The antibody Fv studied here covers a patch built largely from the N-terminal part of its target, a DUF985 domain-containing protein from Actinomycetaceae. The patch joins a loop near the start of the chain to neighbouring strands and to a loop near the far end. All structures and binding outcomes described are computed, with no affinity measurements behind them.

Target sequence: MTDQLDVSTEAIGLVNSLCLEPHPEGGWFRRTWTAPAVVETEGGRRATASAILFLLDQDMEARWHVVRSDELWLWHGPGALEIQFGGTGDAPCNQPETIILGAPQVSTVNEAGTQSASPSPDQAGTPQVPTDAANPVQVLVKAGTWQRTFARDSVALATCVVSPEFTYEDWRLAENV

Starting design: VH: EVQLQQSGAELVKPGASVKLSCTASGFTIKYNFIHWVKQRPEKGLEWIGRIFAGYNFIKYDPKFQDKATITADTSSNTAYLQLSSLTSEDTAVYYCAGQLEVIIYYWGQGTTLTVSS VL: DIQMTQSPASLSASVGETVTITCRASGNITNQLAWYQQKQGKSPQLLVYNARTLKDGVPSRFSGSGSGTQYSLKINSLQPEDFGSYYCQHSKEPPWTFGGGTKLEIK

Residues are numbered sequentially along each chain, not by an antibody scheme. Binder residues are labelled heavy or light, and each step is compared with the working design, the best found up to that point.

## Step 1: heavy Y55F

Heavy Y55F, in CDR-H2, gives a poorer predicted binder. Heavy Tyr55 rests against target Leu5, Val7, Pro22, Trp28 and Met60, a largely hydrophobic group. Phenylalanine keeps the ring, yet the variant cannot be placed reliably on the target. The hydroxyl therefore seems to matter, although these contacts do not show why.

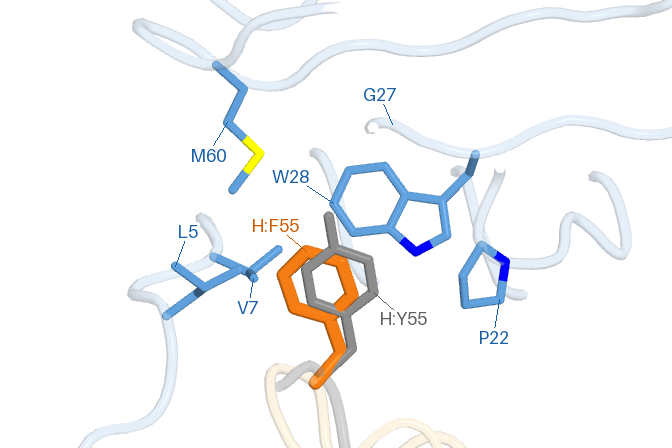
Heavy Y55F is shown with target Leu5, Val7, Pro22, Gly27, Trp28 and Met60, with the old side chain gray, the new one orange and target residues blue. These views use one predicted model apiece and draw its polar contacts as dashes; some don't hold up in repeat predictions, and the text doesn't count them.

## Step 2: heavy G54L

The CDR-H2 mutation heavy G54L underperforms in silico. Heavy Gly54 forms a backbone-to-backbone hydrogen bond with target Leu5. Leucine could make the same bond, but it adds bulk and restricts the backbone, which these surroundings may not accommodate. The variant's position is too uncertain to confirm this.

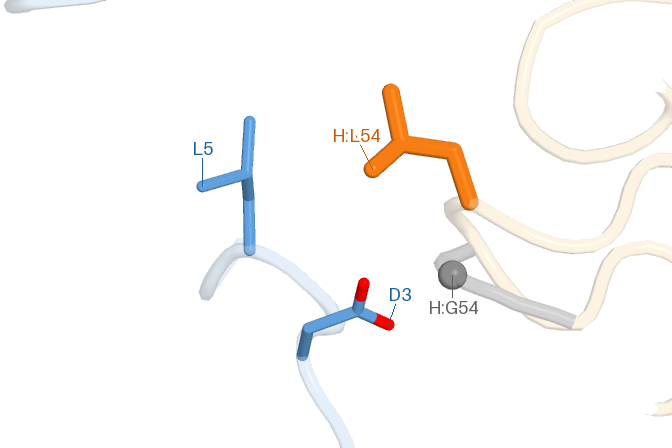
Heavy G54L is shown with target Asp3 and Leu5.

## Step 3: heavy K30S

In CDR-H1, heavy K30S is predicted to diminish binding. Heavy Lys30 forms a salt bridge with target Asp3, hydrogen-bonds to its backbone, and lies against both Asp3 and Leu5. Serine is short and uncharged, and no dependable binding mode emerges with it. Losing these interactions plausibly accounts for the decline.

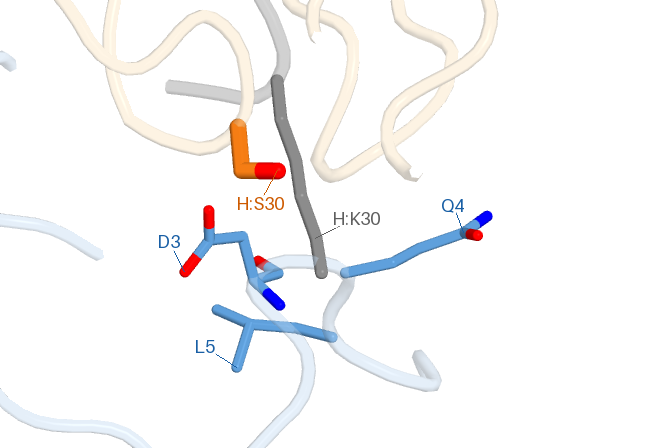
Heavy K30S is shown with target Asp3, Gln4 and Leu5.

## Step 4: heavy A53H

With heavy A53H, the design ranks lower. The backbone of heavy Ala53, in CDR-H2, hydrogen-bonds to target Gln4. An imidazole ring might crowd this close approach, though the variant's placement is unresolved.

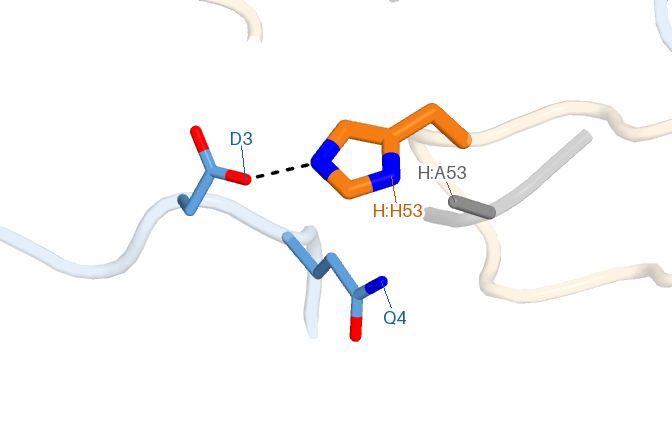
Heavy A53H is shown with target Asp3 and Gln4.

## Step 5: light T30R

Light T30R, in CDR-L1, is predicted to be deleterious. Light Thr30 has no consistent contact with the target, and the long, positively charged arginine yields no trustworthy model of the complex. The contacts do not explain this result.

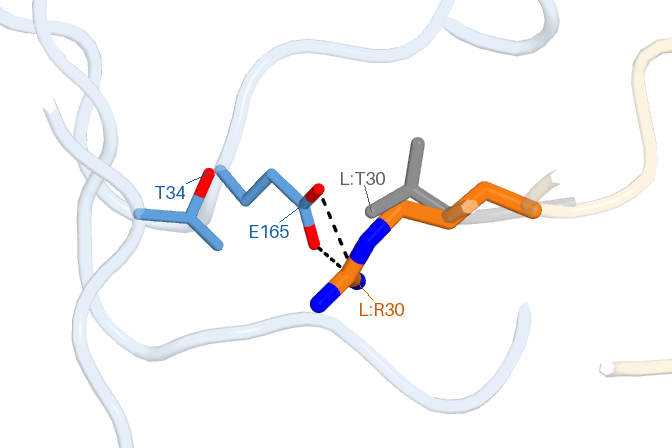
Light T30R is shown with target Thr34 and Glu165.

## Step 6: heavy F52E

Heavy F52E makes a poorer predicted binder. In CDR-H2, heavy Phe52 packs against target Pro22, a favourable pairing of an aromatic face with a proline ring. Glutamate offers a charge in place of that face, probably a poor match for this nonpolar spot, and the variant's orientation is uncertain.

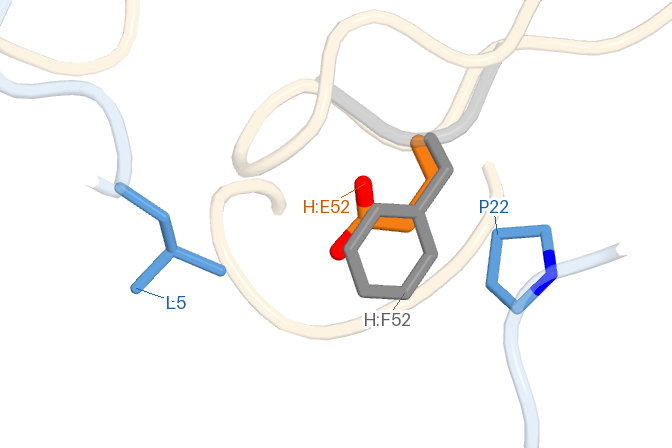
Heavy F52E, with the variant laid onto the earlier design's pose, is shown with target Leu5 and Pro22.

## Step 7: heavy F57Y

Heavy F57Y outperforms the starting design in silico. Both the old and the new ring at this CDR-H2 position lie against target Glu21 and Pro22. The added hydroxyl may suit the polar surroundings of the glutamate, but the unchanged contacts leave the gain unexplained. The mutation enters the working design.

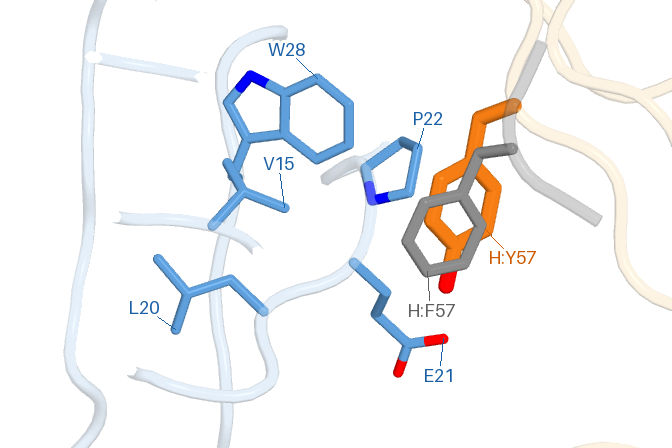
Heavy F57Y is shown with target Val15, Leu20, Glu21, Pro22 and Trp28.

## Step 8: heavy E101I

The design ranks far lower with heavy E101I, in CDR-H3. In the working design, heavy Glu101 leans on target Trp171. Isoleucine might seem a natural partner for tryptophan, but it gives no reliable complex. The reach or charge of glutamate may be needed, or a β-branched residue may disturb the loop.

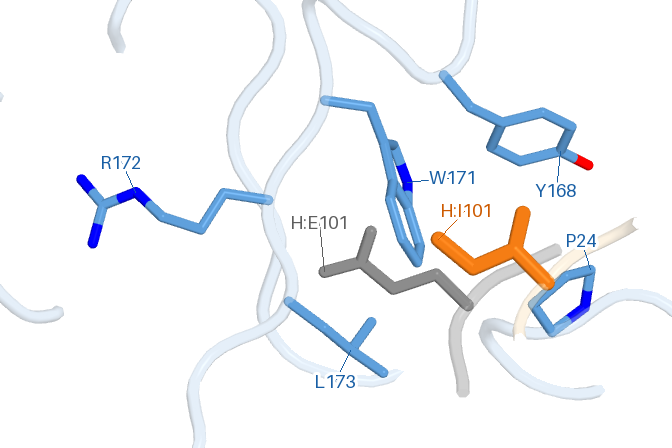
Heavy E101I is shown with target Pro24, Tyr168, Trp171, Arg172 and Leu173.

## Step 9: heavy G54L

Heavy G54L, now made alongside heavy Tyr57, is predicted to boost binding. Heavy Leu54 retains the backbone hydrogen bond to target Leu5 and adds hydrophobic packing against it, while heavy Lys30 loses its own contact with Leu5.

Only heavy F57Y distinguishes this background from that of step 2, so the value of leucine depends on context. Heavy Tyr57 may settle CDR-H2 in a way that lets the larger side chain fit. The mutation is carried forward.

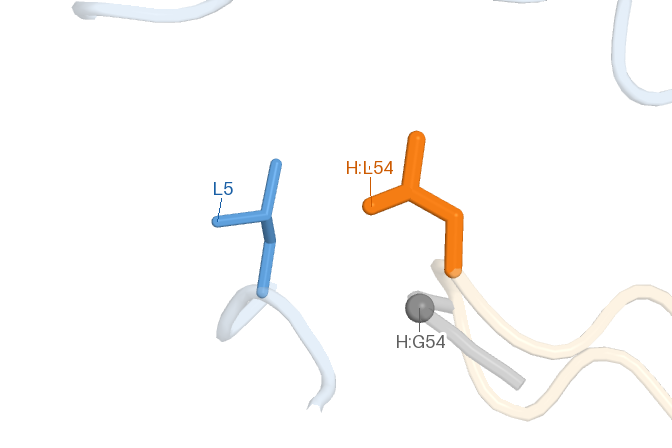
Heavy G54L is shown with target Leu5.

## Step 10: heavy Y55F

Repeated in the current working design, heavy Y55F gives a much poorer predicted binder. Heavy Tyr55 keeps its earlier partners and now also touches target Gly27 and hydrogen-bonds to its backbone. With phenylalanine, the placement is again uncertain. Together with step 1, this suggests that the hydroxyl anchors the ring among its hydrophobic neighbours.

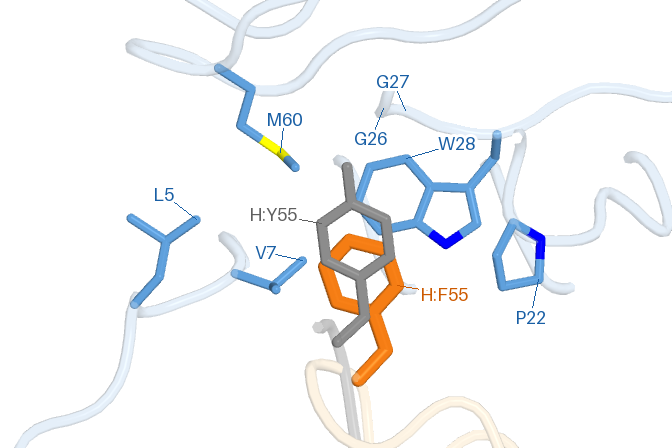
Heavy Y55F is shown with target Leu5, Val7, Pro22, Gly26, Gly27, Trp28 and Met60.

## Step 11: heavy F52W

Heavy F52W underperforms by a wide margin in silico. Heavy Phe52 still sits on target Pro22, whereas the tryptophan variant finds no well-defined position. Since glutamate also ranks lower here, the site appears to require both a nonpolar face and a modest size, and the indole may be too large.

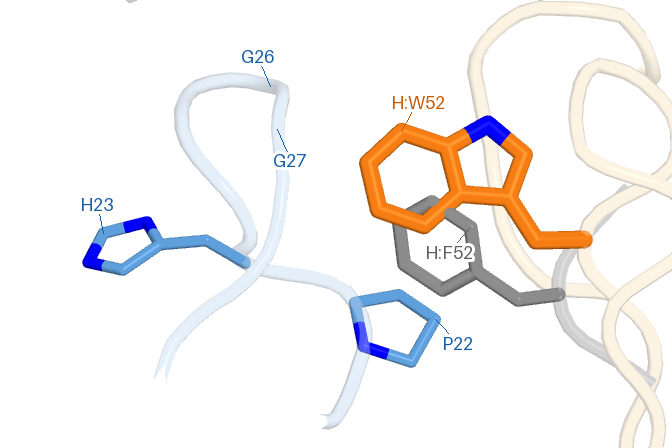
Heavy F52W is shown with target Pro22, His23, Gly26 and Gly27.

## Step 12: heavy F33D

Heavy F33D is predicted to be strongly deleterious. Heavy Phe33 contributes another ring against target Pro22, this time from CDR-H1. Aspartate removes that surface and could bring a repelling charge near target Glu21. Both explanations are inferences, as the variant's contacts cannot be assigned.

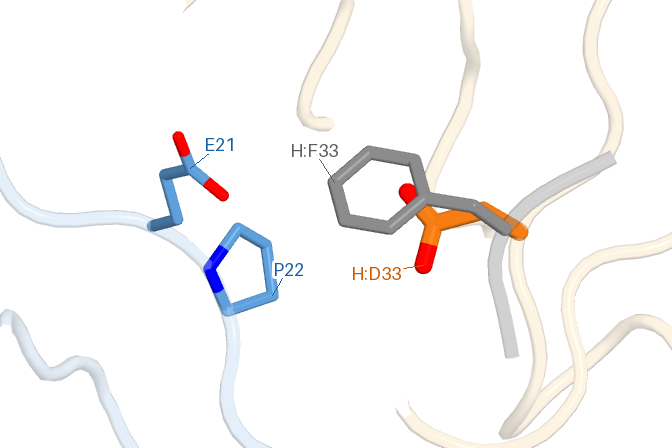
Heavy F33D is shown with target Glu21 and Pro22.

## Step 13: heavy K30S

Heavy K30S, made with heavy Leu54 and Tyr57 in place, ranks far higher. In contrast to step 3, heavy Lys30 no longer has a persistent target contact to lose, and serine makes none either. The gains appear elsewhere: heavy Tyr31 packs against target Glu25 and Gly26, and heavy Glu101 regains its contact with target Trp171.

Shortening a disengaged lysine may let the neighbouring loops sit closer to the target, although so indirect an effect is hard to establish. Heavy Ser30 joins the working design.

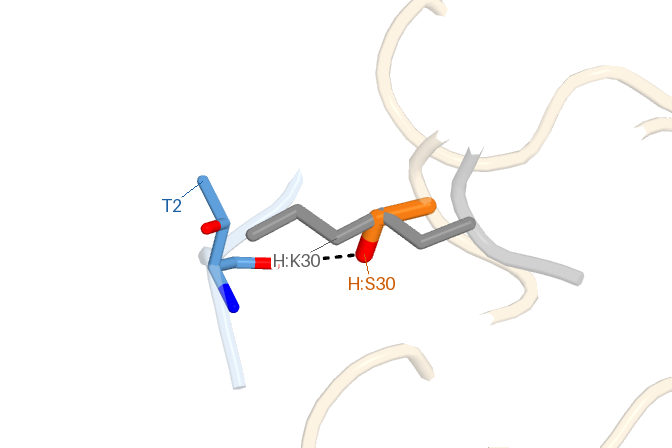
Heavy K30S is shown with target Thr2.

## Step 14: heavy R50Y

Heavy R50Y is predicted to diminish binding sharply. Heavy Arg50, in CDR-H2, forms a salt bridge with target Glu21, which the uncharged tyrosine only grazes. Heavy Phe52 also loses a contact with target His23. The charge pair thus seems both to contribute directly and to help seat the neighbouring ring, and arginine stays.

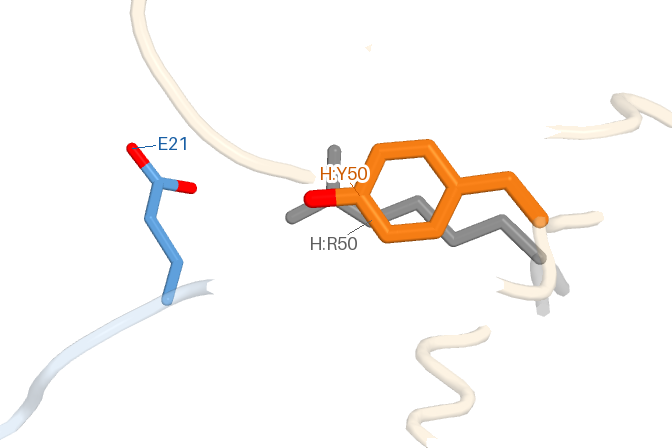
Heavy R50Y is shown with target Glu21.

## The resulting design and the target's preferences

The best design overall is that of step 13, which carries heavy K30S, G54L and F57Y. It is a far better predicted binder than the starting design, and its interface is modelled with confidence.

Final design: VH: EVQLQQSGAELVKPGASVKLSCTASGFTISYNFIHWVKQRPEKGLEWIGRIFALYNYIKYDPKFQDKATITADTSSNTAYLQLSSLTSEDTAVYYCAGQLEVIIYYWGQGTTLTVSS VL: DIQMTQSPASLSASVGETVTITCRASGNITNQLAWYQQKQGKSPQLLVYNARTLKDGVPSRFSGSGSGTQYSLKINSLQPEDFGSYYCQHSKEPPWTFGGGTKLEIK

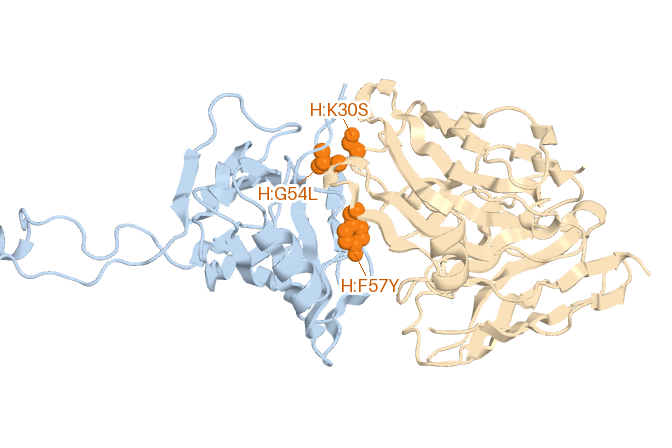
The whole final complex is shown with the target pale blue, the binder pale orange and the side chains that differ from the start as orange spheres.

The predictions favour an aromatic cluster around target Pro22, on a strand at the heart of the site. It consists of phenylalanines at heavy 33 and 52 and tyrosines at heavy 55 and 57. Heavy Tyr55 reaches on to target Val7, Trp28 and Met60 and hydrogen-bonds to the Gly27 backbone. Beside the cluster, target Glu21 is best met by a positive partner, heavy Arg50.

At the target's N-terminal loop, the models favour leucine at heavy 54 against target Leu5 once heavy Tyr57 is present. With both installed, a small serine is preferred at heavy 30, where lysine has lost its hold on target Asp3. At the target's C-terminal end, heavy Glu101 and Val102 cover Tyr168, and heavy Glu101 also meets Trp171.

The predictions argue against acidic residues facing target Pro22, a larger ring at heavy 52, removal of the heavy Tyr55 hydroxyl, loss of the heavy Arg50 charge and isoleucine at heavy 101. Histidine at heavy 53 and arginine at light 30 are also disfavoured, although both are tested only in the starting design, and the reversals at heavy 30 and 54 show that such preferences can shift as the interface changes.